Designing a minibinder against an NrdR-like protein from Methylobacterium

A tryptophan, with its broad, flat ring, stands among the arginine-rich helices of our target, an NrdR-like N-terminal domain-containing protein from Methylobacterium. We approach it with a 63-residue minibinder. All structures and outcomes here come from computational prediction, and none has been confirmed by experiment.

Target sequence: MICPKCSGDTRVVDSRPAEDGTVIARRRACTACGHRFGTQESTFDVVAHRARGRRTKAAWLQRTPRETRLATQRGYDATYKVRSAAREEAAATGRPLGDVLRQWGAGPPP

Starting binder: SEDEYIEFESEDSLEAFMHAAYEMGMPMTPEEARNMPAEEALTIAEEAALNGEPINYRIVPRG

Predicted starting complex, target first:
């Protein structure tokens, strides 16, 4: 983790359990400028996370037609160009970017 | 009981969510993202955070 003040390297100088032991509160110090700050760490079960990801994907694939999924894939693969245009449209109209992208991601009007 | 779903704080949060979903093999529209059950949406939000792009959101009850 880099220093929020100067972007230098930091090191952990103290760690304490918090939140009934489910979080570790840490103090860090920048090795370049000496700035001290707090961070929090919690347990992250990567195996459980990946299992949830597999279940989520399976459920989503089960309810999402293949042709619809592939069409969205193609639209997302072009996301840089669409995002640039949508950014211009959102700026010009004051519309939220997400609304513009959602509208355009549904495909061209008939 | 009522389903819950994710509400995104900003357009950037929605974009980060959809990018993480796309990388997980779930290319989805903004409408699909907003209608995803909260448990599934939270899993995608965790993936976004792991990719260095944490999402600002809240979990809302279905109306």
């Amino acid at each position: 983790m880099i220093c929020p003040k100067c972007s230098g390297d930091t090191r952990v100088v103290d760690s304490r359990p918090a939140e009934d032991g489910t979080v570790i509160a840490r103090r860090r110090a920048c090795t370049a400028c000496g700035h001290r700050f707090g961070t929090q760490e919690s347990t992250f079960d990567v195996v459980a996370h990946r299992a949830r990801g597999r279940r989520t994907k399976a459920a989503w694939l089960q309810r999402t037609p293949r042709e619809t999924r592939l069409a969205t894939q193609r639209g997302y693969d072009a996301t840089y160009k669409v995002r640039s245009a949508a950014r211009e449209e959102a700026a010009a109209t004051g519309r939220p970017l997400g609304d513009v992208l959602r509208q355009w991601g549904a495909g061209p009007p008939p | 009981s009522e389903d819950e779903y994710i509400e995104f704080e900003s357009e950037d949060s929605l974009e980060a969510f959809m990018h993480a979903a796309y990388e997980m093999g779930m290319p989805m529209t903004p409408e699909e993202a907003r209608n995803m059950p909260a448990e599934e949406a939270l899993t995608i939000a965790e993936e976004a955070a792991l990719n260095g792009e944490p999402i600002n959101y809240r979990i809302v009850p279905r109306g």

Every mutation is in the binder, and each mutant is compared with the parent, the best design so far.

1. Problem: What happens with L14I in the first helix and M26I in the loop after it? Solution: The mutant ranks about level with the parent, which stays. I26 lies against the target's T56, K57 and W60 just as methionine does, and position 14 makes no lasting contact either way. Trading one hydrophobic side chain for another appears to change little here.

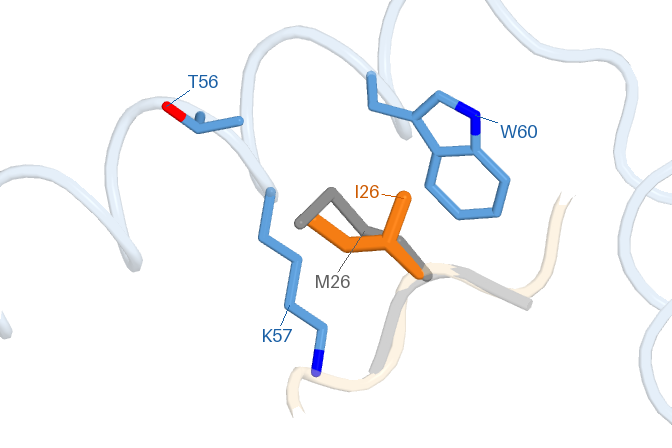
M26I by target T56, K57 and W60, with the old binder overlaid on the new pose, the old side chain gray, the new one orange and target residues blue. In every panel, a dashed line is a polar contact in that particular model; the text counts only contacts that most of the models share.

2. Problem: How does the loop respond to P27L and T29S? Solution: This is a poorer predicted binder. Leucine keeps the target's T72 and Q73 but exchanges W60 and R69 for Y76, and binder Y22 loses its hydrogen bond to target D77. Position 29 only grazes target T72 in both versions. Proline's rigid ring may help hold the loop against the tryptophan.

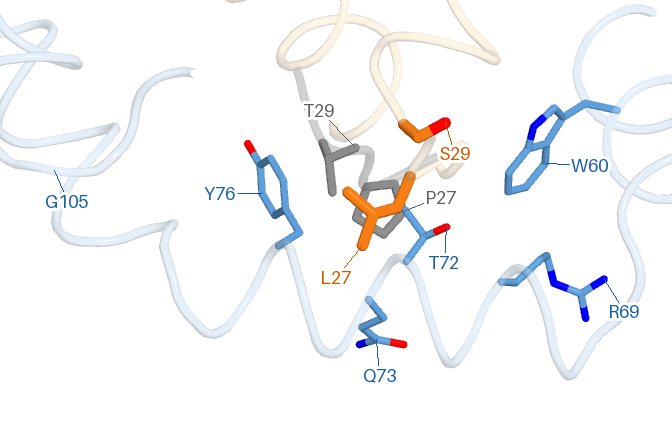
P27L and T29S with target W60, R69, T72, Q73 and Y76.

3. Problem: What do E11S and H19F do in the first helix? Solution: The mutant ranks far lower, and the model cannot place it reliably. In the parent, E11 rests on target G98 and H19 just brushes target Y76. Those light contacts do not explain so large a fall.

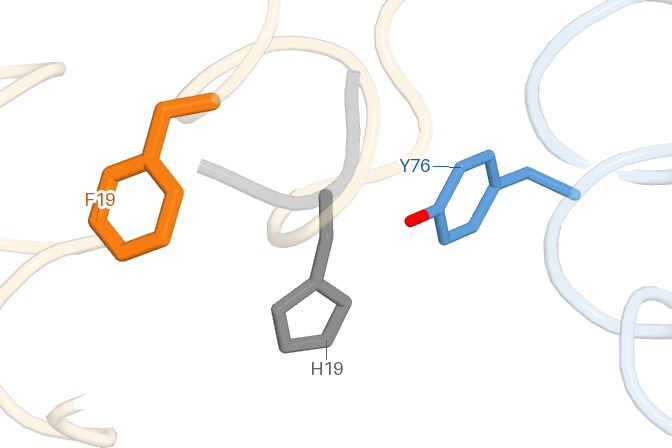
H19F near target Y76, with the mutant laid onto the parent's pose.

4. Problem: What comes of P37V in a loop and E46F in the third helix? Solution: The ranking is essentially unchanged, so the parent stays. E46 has a hydrogen bond to target H49 and a salt bridge to target R52. Phenylalanine gives up both but packs against the target's F44 and H49, which may compensate. V37 has no regular partner.

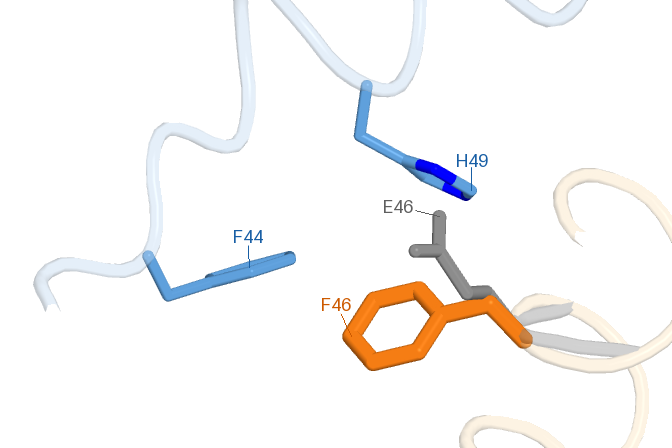
E46F by target F44 and H49, with the old binder overlaid on the new pose.

5. Problem: How does P37R fare alongside T43L in the third helix? Solution: The pair ranks lower. L43 keeps threonine's contact with target R52 and adds T56, while R37 finds nothing to hold. However, binder E46 loses its salt bridge and binder M26 leaves target T56, so the larger leucine may be displacing its neighbors.

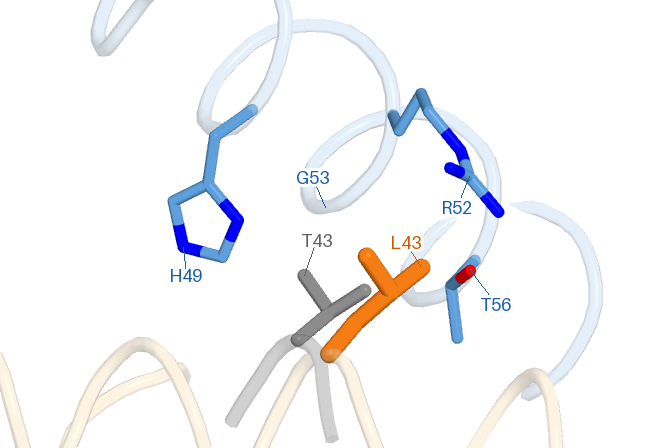
T43L among target H49, R52, G53 and T56.

6. Problem: What about L14V with E40R in the third helix? Solution: The result is a much poorer predicted binder, with no trustworthy docking. The parent's E40 lies on target T56 and forms a salt bridge with target R63, whereas L14 has no consistent contact. Setting arginine opposite arginine plausibly causes repulsion, though the valine could contribute.

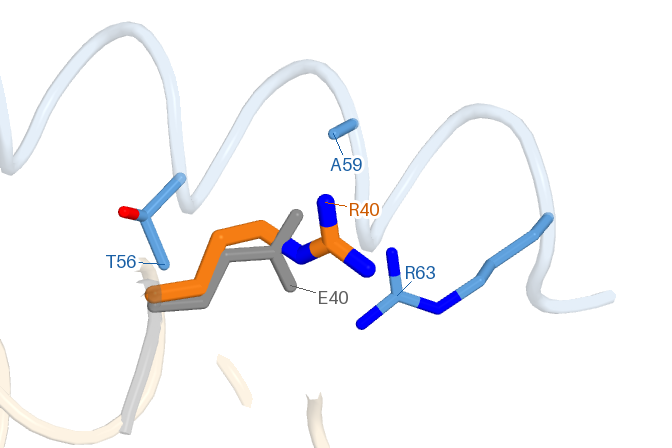
E40R near target T56, A59 and R63, with the mutant laid onto the parent's pose.

7. Problem: What follows from D12M in the first helix together with M26I? Solution: The mutant ranks higher and becomes the parent. Aspartate 12 has no stable contact, but methionine reaches the target's R87, A90 and A91, where alanines and the hydrocarbon stem of arginine suit a flexible, oily side chain. I26 keeps methionine's partners. The new patch is the likelier source of the gain, although neither mutation is tested alone.

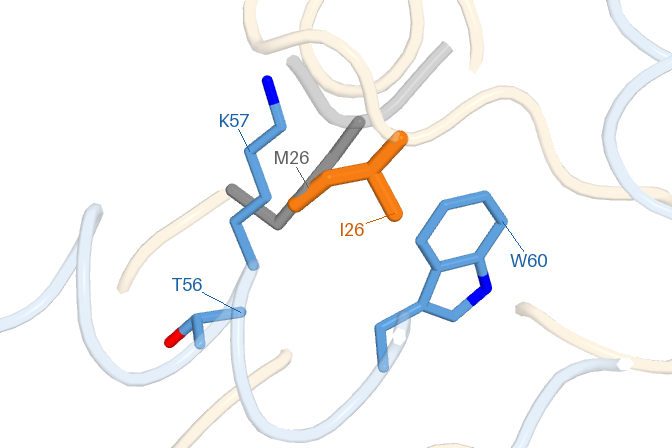
M26I against target T56, K57 and W60.

8. Problem: How do E15H and E40A affect the new parent? Solution: The ranking drops steeply, and no dependable complex emerges. In the parent, E15 pairs with target R83 and packs against R87 and L97, while E40 pairs with target R63. Removing both acids probably costs anchors at separate parts of the site.

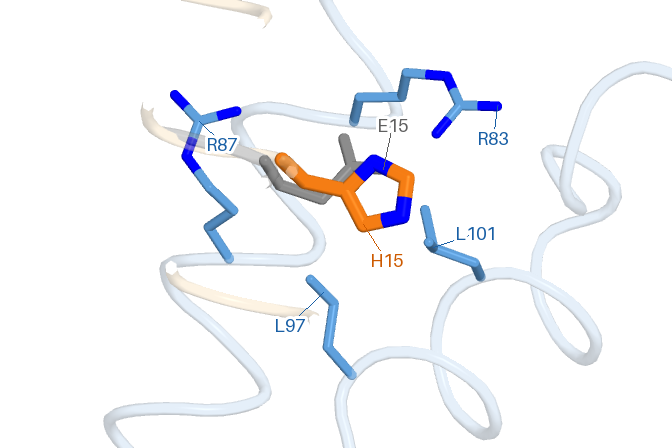
E15H near target R83, R87, L97 and L101, with the mutant laid onto the parent's pose.

9. Problem: What is the effect of two loop mutations, I26A and E53Q? Solution: They make a poorer predicted binder. Alanine still touches target W60 but no longer reaches T56 or K57. Uncharged glutamine only skims target R87, where glutamate forms a salt bridge. Lost packing, lost charge or both could be responsible.

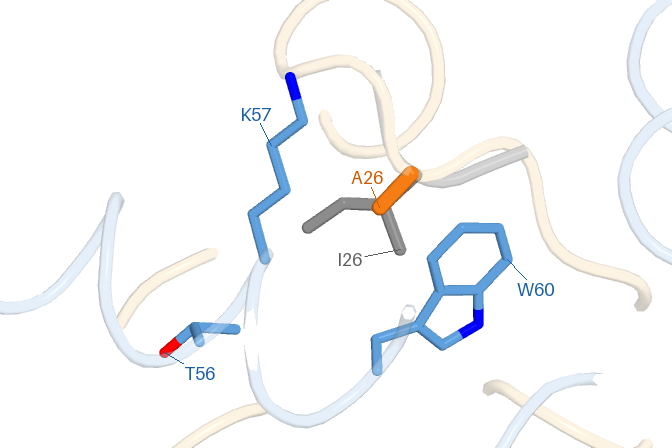
I26A with target T56, K57 and W60.

10. Problem: What happens when L14I is paired with G63Q at the binder's C terminus? Solution: This is a better predicted binder, and both mutations pass into the parent. I14 now packs against target P110, binder M12 extends to target L97, and Q63 has no steady partner. Added nonpolar packing is a plausible cause, but I14 makes no such contact in mutant 1, so it may depend on the surrounding sequence.

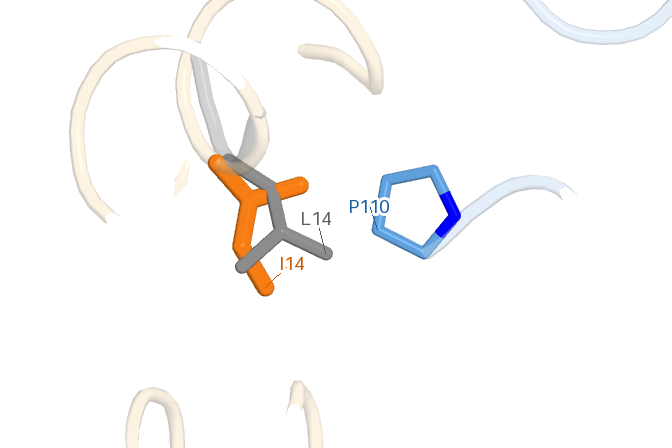
L14I beside target P110.

11. Problem: Where does E46A land when joined by I59V in the second strand? Solution: It ranks below the parent. Alanine loses the hydrogen bond to target H49 and the salt bridge to target R52, and binder I14 slips off target P110. Position 59 stays out of the interface. Unlike the phenylalanine in mutant 4, alanine is probably too small to offer packing in return.

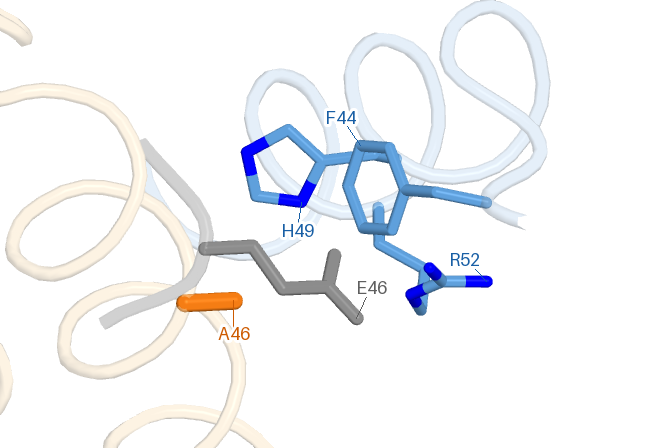
E46A with target F44, H49 and R52.

12. Problem: And E46A combined with E53I? Solution: This mutant ranks far lower. A46 again hardly reaches target H49. I53 gives up the salt bridge to target R87 and settles on L97, which binder M12 no longer touches. The steeper fall than in mutant 11 suggests that isoleucine is a poor substitute for the acid.

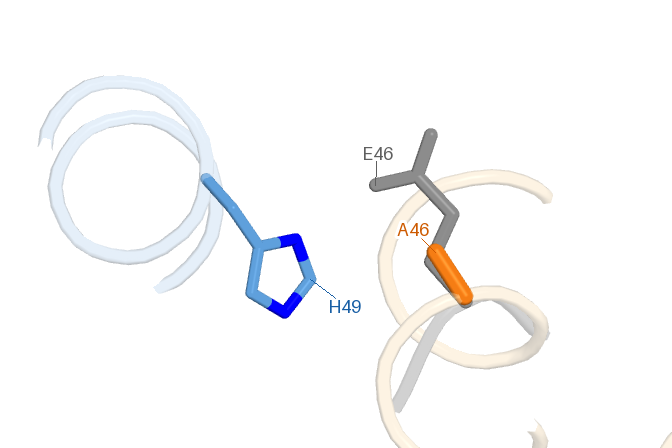
E46A by target H49, with the old binder overlaid on the new pose.

13. Problem: How do the loops take M28Y and E53R? Solution: Predicted binding is much poorer, and the mutant's position is uncertain. The parent's M28 lightly touches the target's W60, T72 and Y76, and a rigid tyrosine may not fit there. R53 also replaces the acid that pairs with target R87 with a like charge.

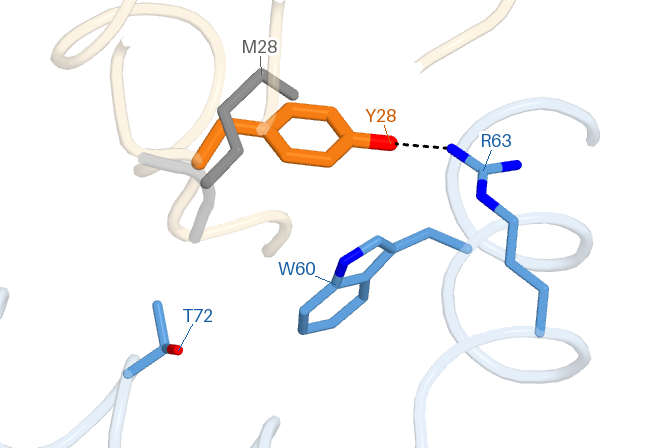
M28Y near target W60, R63 and T72.

14. Problem: What do E40L and L50H do in the third helix? Solution: The mutant falls well below the parent. L40 packs against the target's T56 and A59 but cannot form the salt bridge to R63. H50 keeps target F44 but loses the H49 contact that leucine makes, and binder P27 leaves target W60. Any of these losses may matter.

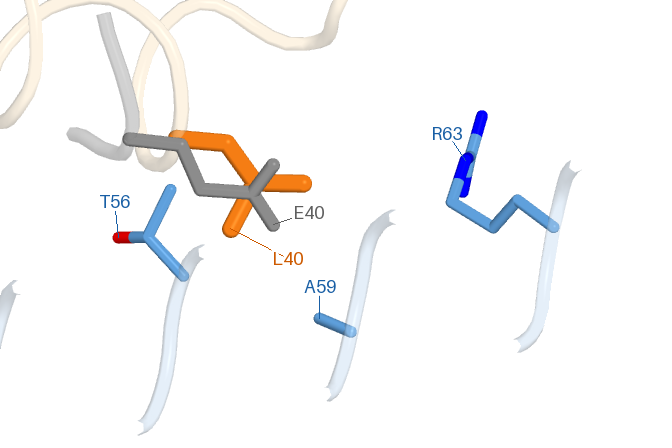
E40L with target T56, A59 and R63.

15. Problem: What results from E40F with E53D? Solution: It is a far poorer predicted binder. The shorter D53 preserves the salt bridge to target R87, while F40 lies on the target's T56 and A59 without pairing with R63. Suspicion therefore falls on position 40, where nonpolar packing seems unable to replace the charge.

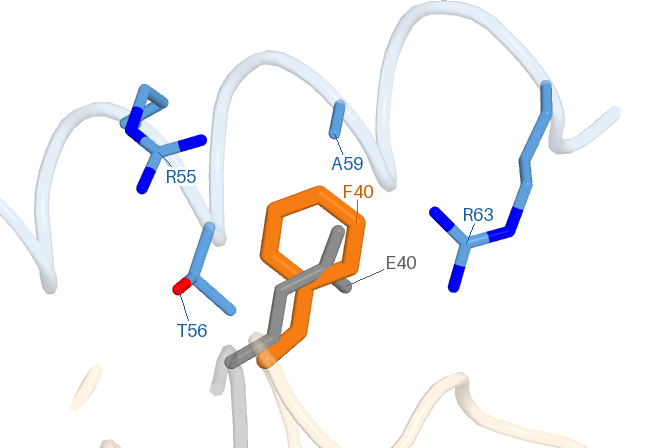
E40F with target R55, T56, A59 and R63.

16. Problem: How does Y22E in the first helix fare with E47R in the third? Solution: The mutant ranks much lower and has no convincing placement. The parent's Y22 packs against the target's Y76 and Y80 and hydrogen-bonds to D77, so glutamate removes a ring and brings acid near acid. E47R also removes the glutamate that hydrogen-bonds to target H49.

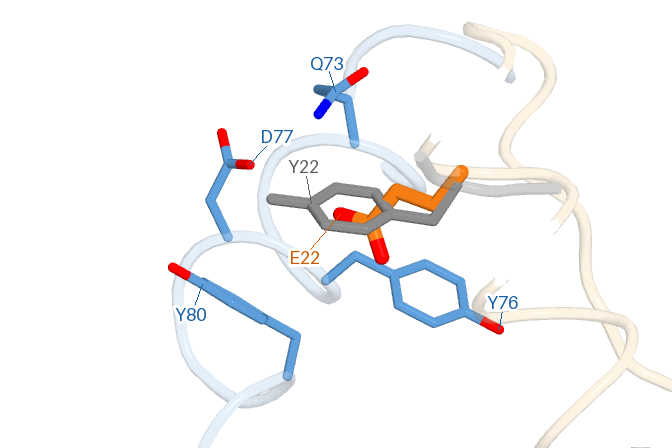
Y22E near target Q73, Y76, D77 and Y80, with the mutant laid onto the parent's pose.

17. Problem: What about G25A in the loop with E47M? Solution: The mutant ranks lower. Alanine, like glycine, only brushes the target's K57 and W60. M47 replaces the hydrogen bond to target H49 with packing, and binder L50 loses touch with that histidine. A polar partner may suit H49 better here, or the loop may need glycine's flexibility.

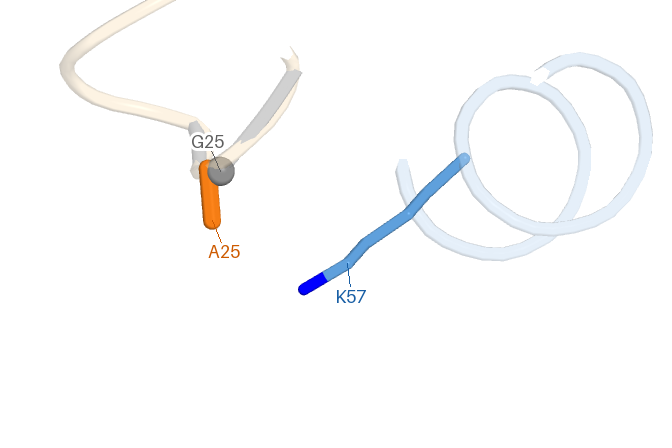
G25A near target K57.

18. Problem: What happens when M28Y is paired with E47S? Solution: The ranking falls sharply, and the model settles on no credible arrangement. Serine may be too short to reach target H49 as glutamate does. Tyrosine near target W60 accompanies a similar collapse in mutant 13, which makes it a suspect without proving the case.

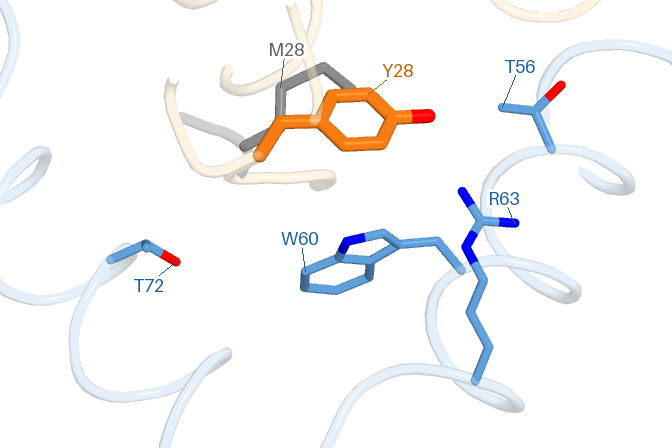
M28Y near target T56, W60, R63 and T72.

The best design is mutant 10, which carries D12M, L14I, M26I and G63Q. It ranks far higher than the starting binder, and its interface is predicted with confidence.

Final binder: SEDEYIEFESEMSIEAFMHAAYEMGIPMTPEEARNMPAEEALTIAEEAALNGEPINYRIVPRQ

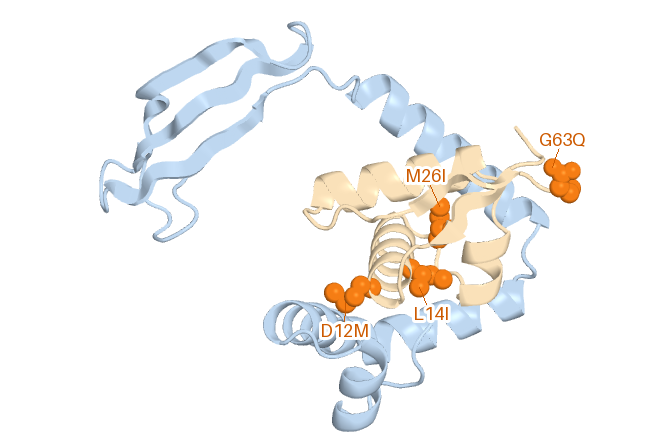
The final complex, with the target pale blue, the binder pale orange and the side chains that differ from the start as orange spheres.

So what does this target want? Since the mutations come in pairs, single positions are read by inference, but the predictions favor acids facing its arginines: binder E15 with target R83, E40 with R63, and E53 with R87. Every mutant that changes position 40 ranks far lower. At target H49 they favor binder E47 and L50, along with a sizeable residue at position 46, either glutamate or phenylalanine.

They also favor well-fitted packing. Binder I26 or M26 and the rigid P27 cover target W60, while binder Y22 meets the target's Y76, Y80 and D77. Binder M12 covers the target's R87, A90, A91 and L97, and binder I14 rests on target P110.

The predictions disfavor removing or reversing the charges at binder positions 15, 40, 47 and 53, shrinking 26 or 46 to alanine, replacing Y22 with an acid, and putting leucine at 27 or 43 or tyrosine at 28. The pattern they reward is nonpolar contact added with the salt bridges left intact.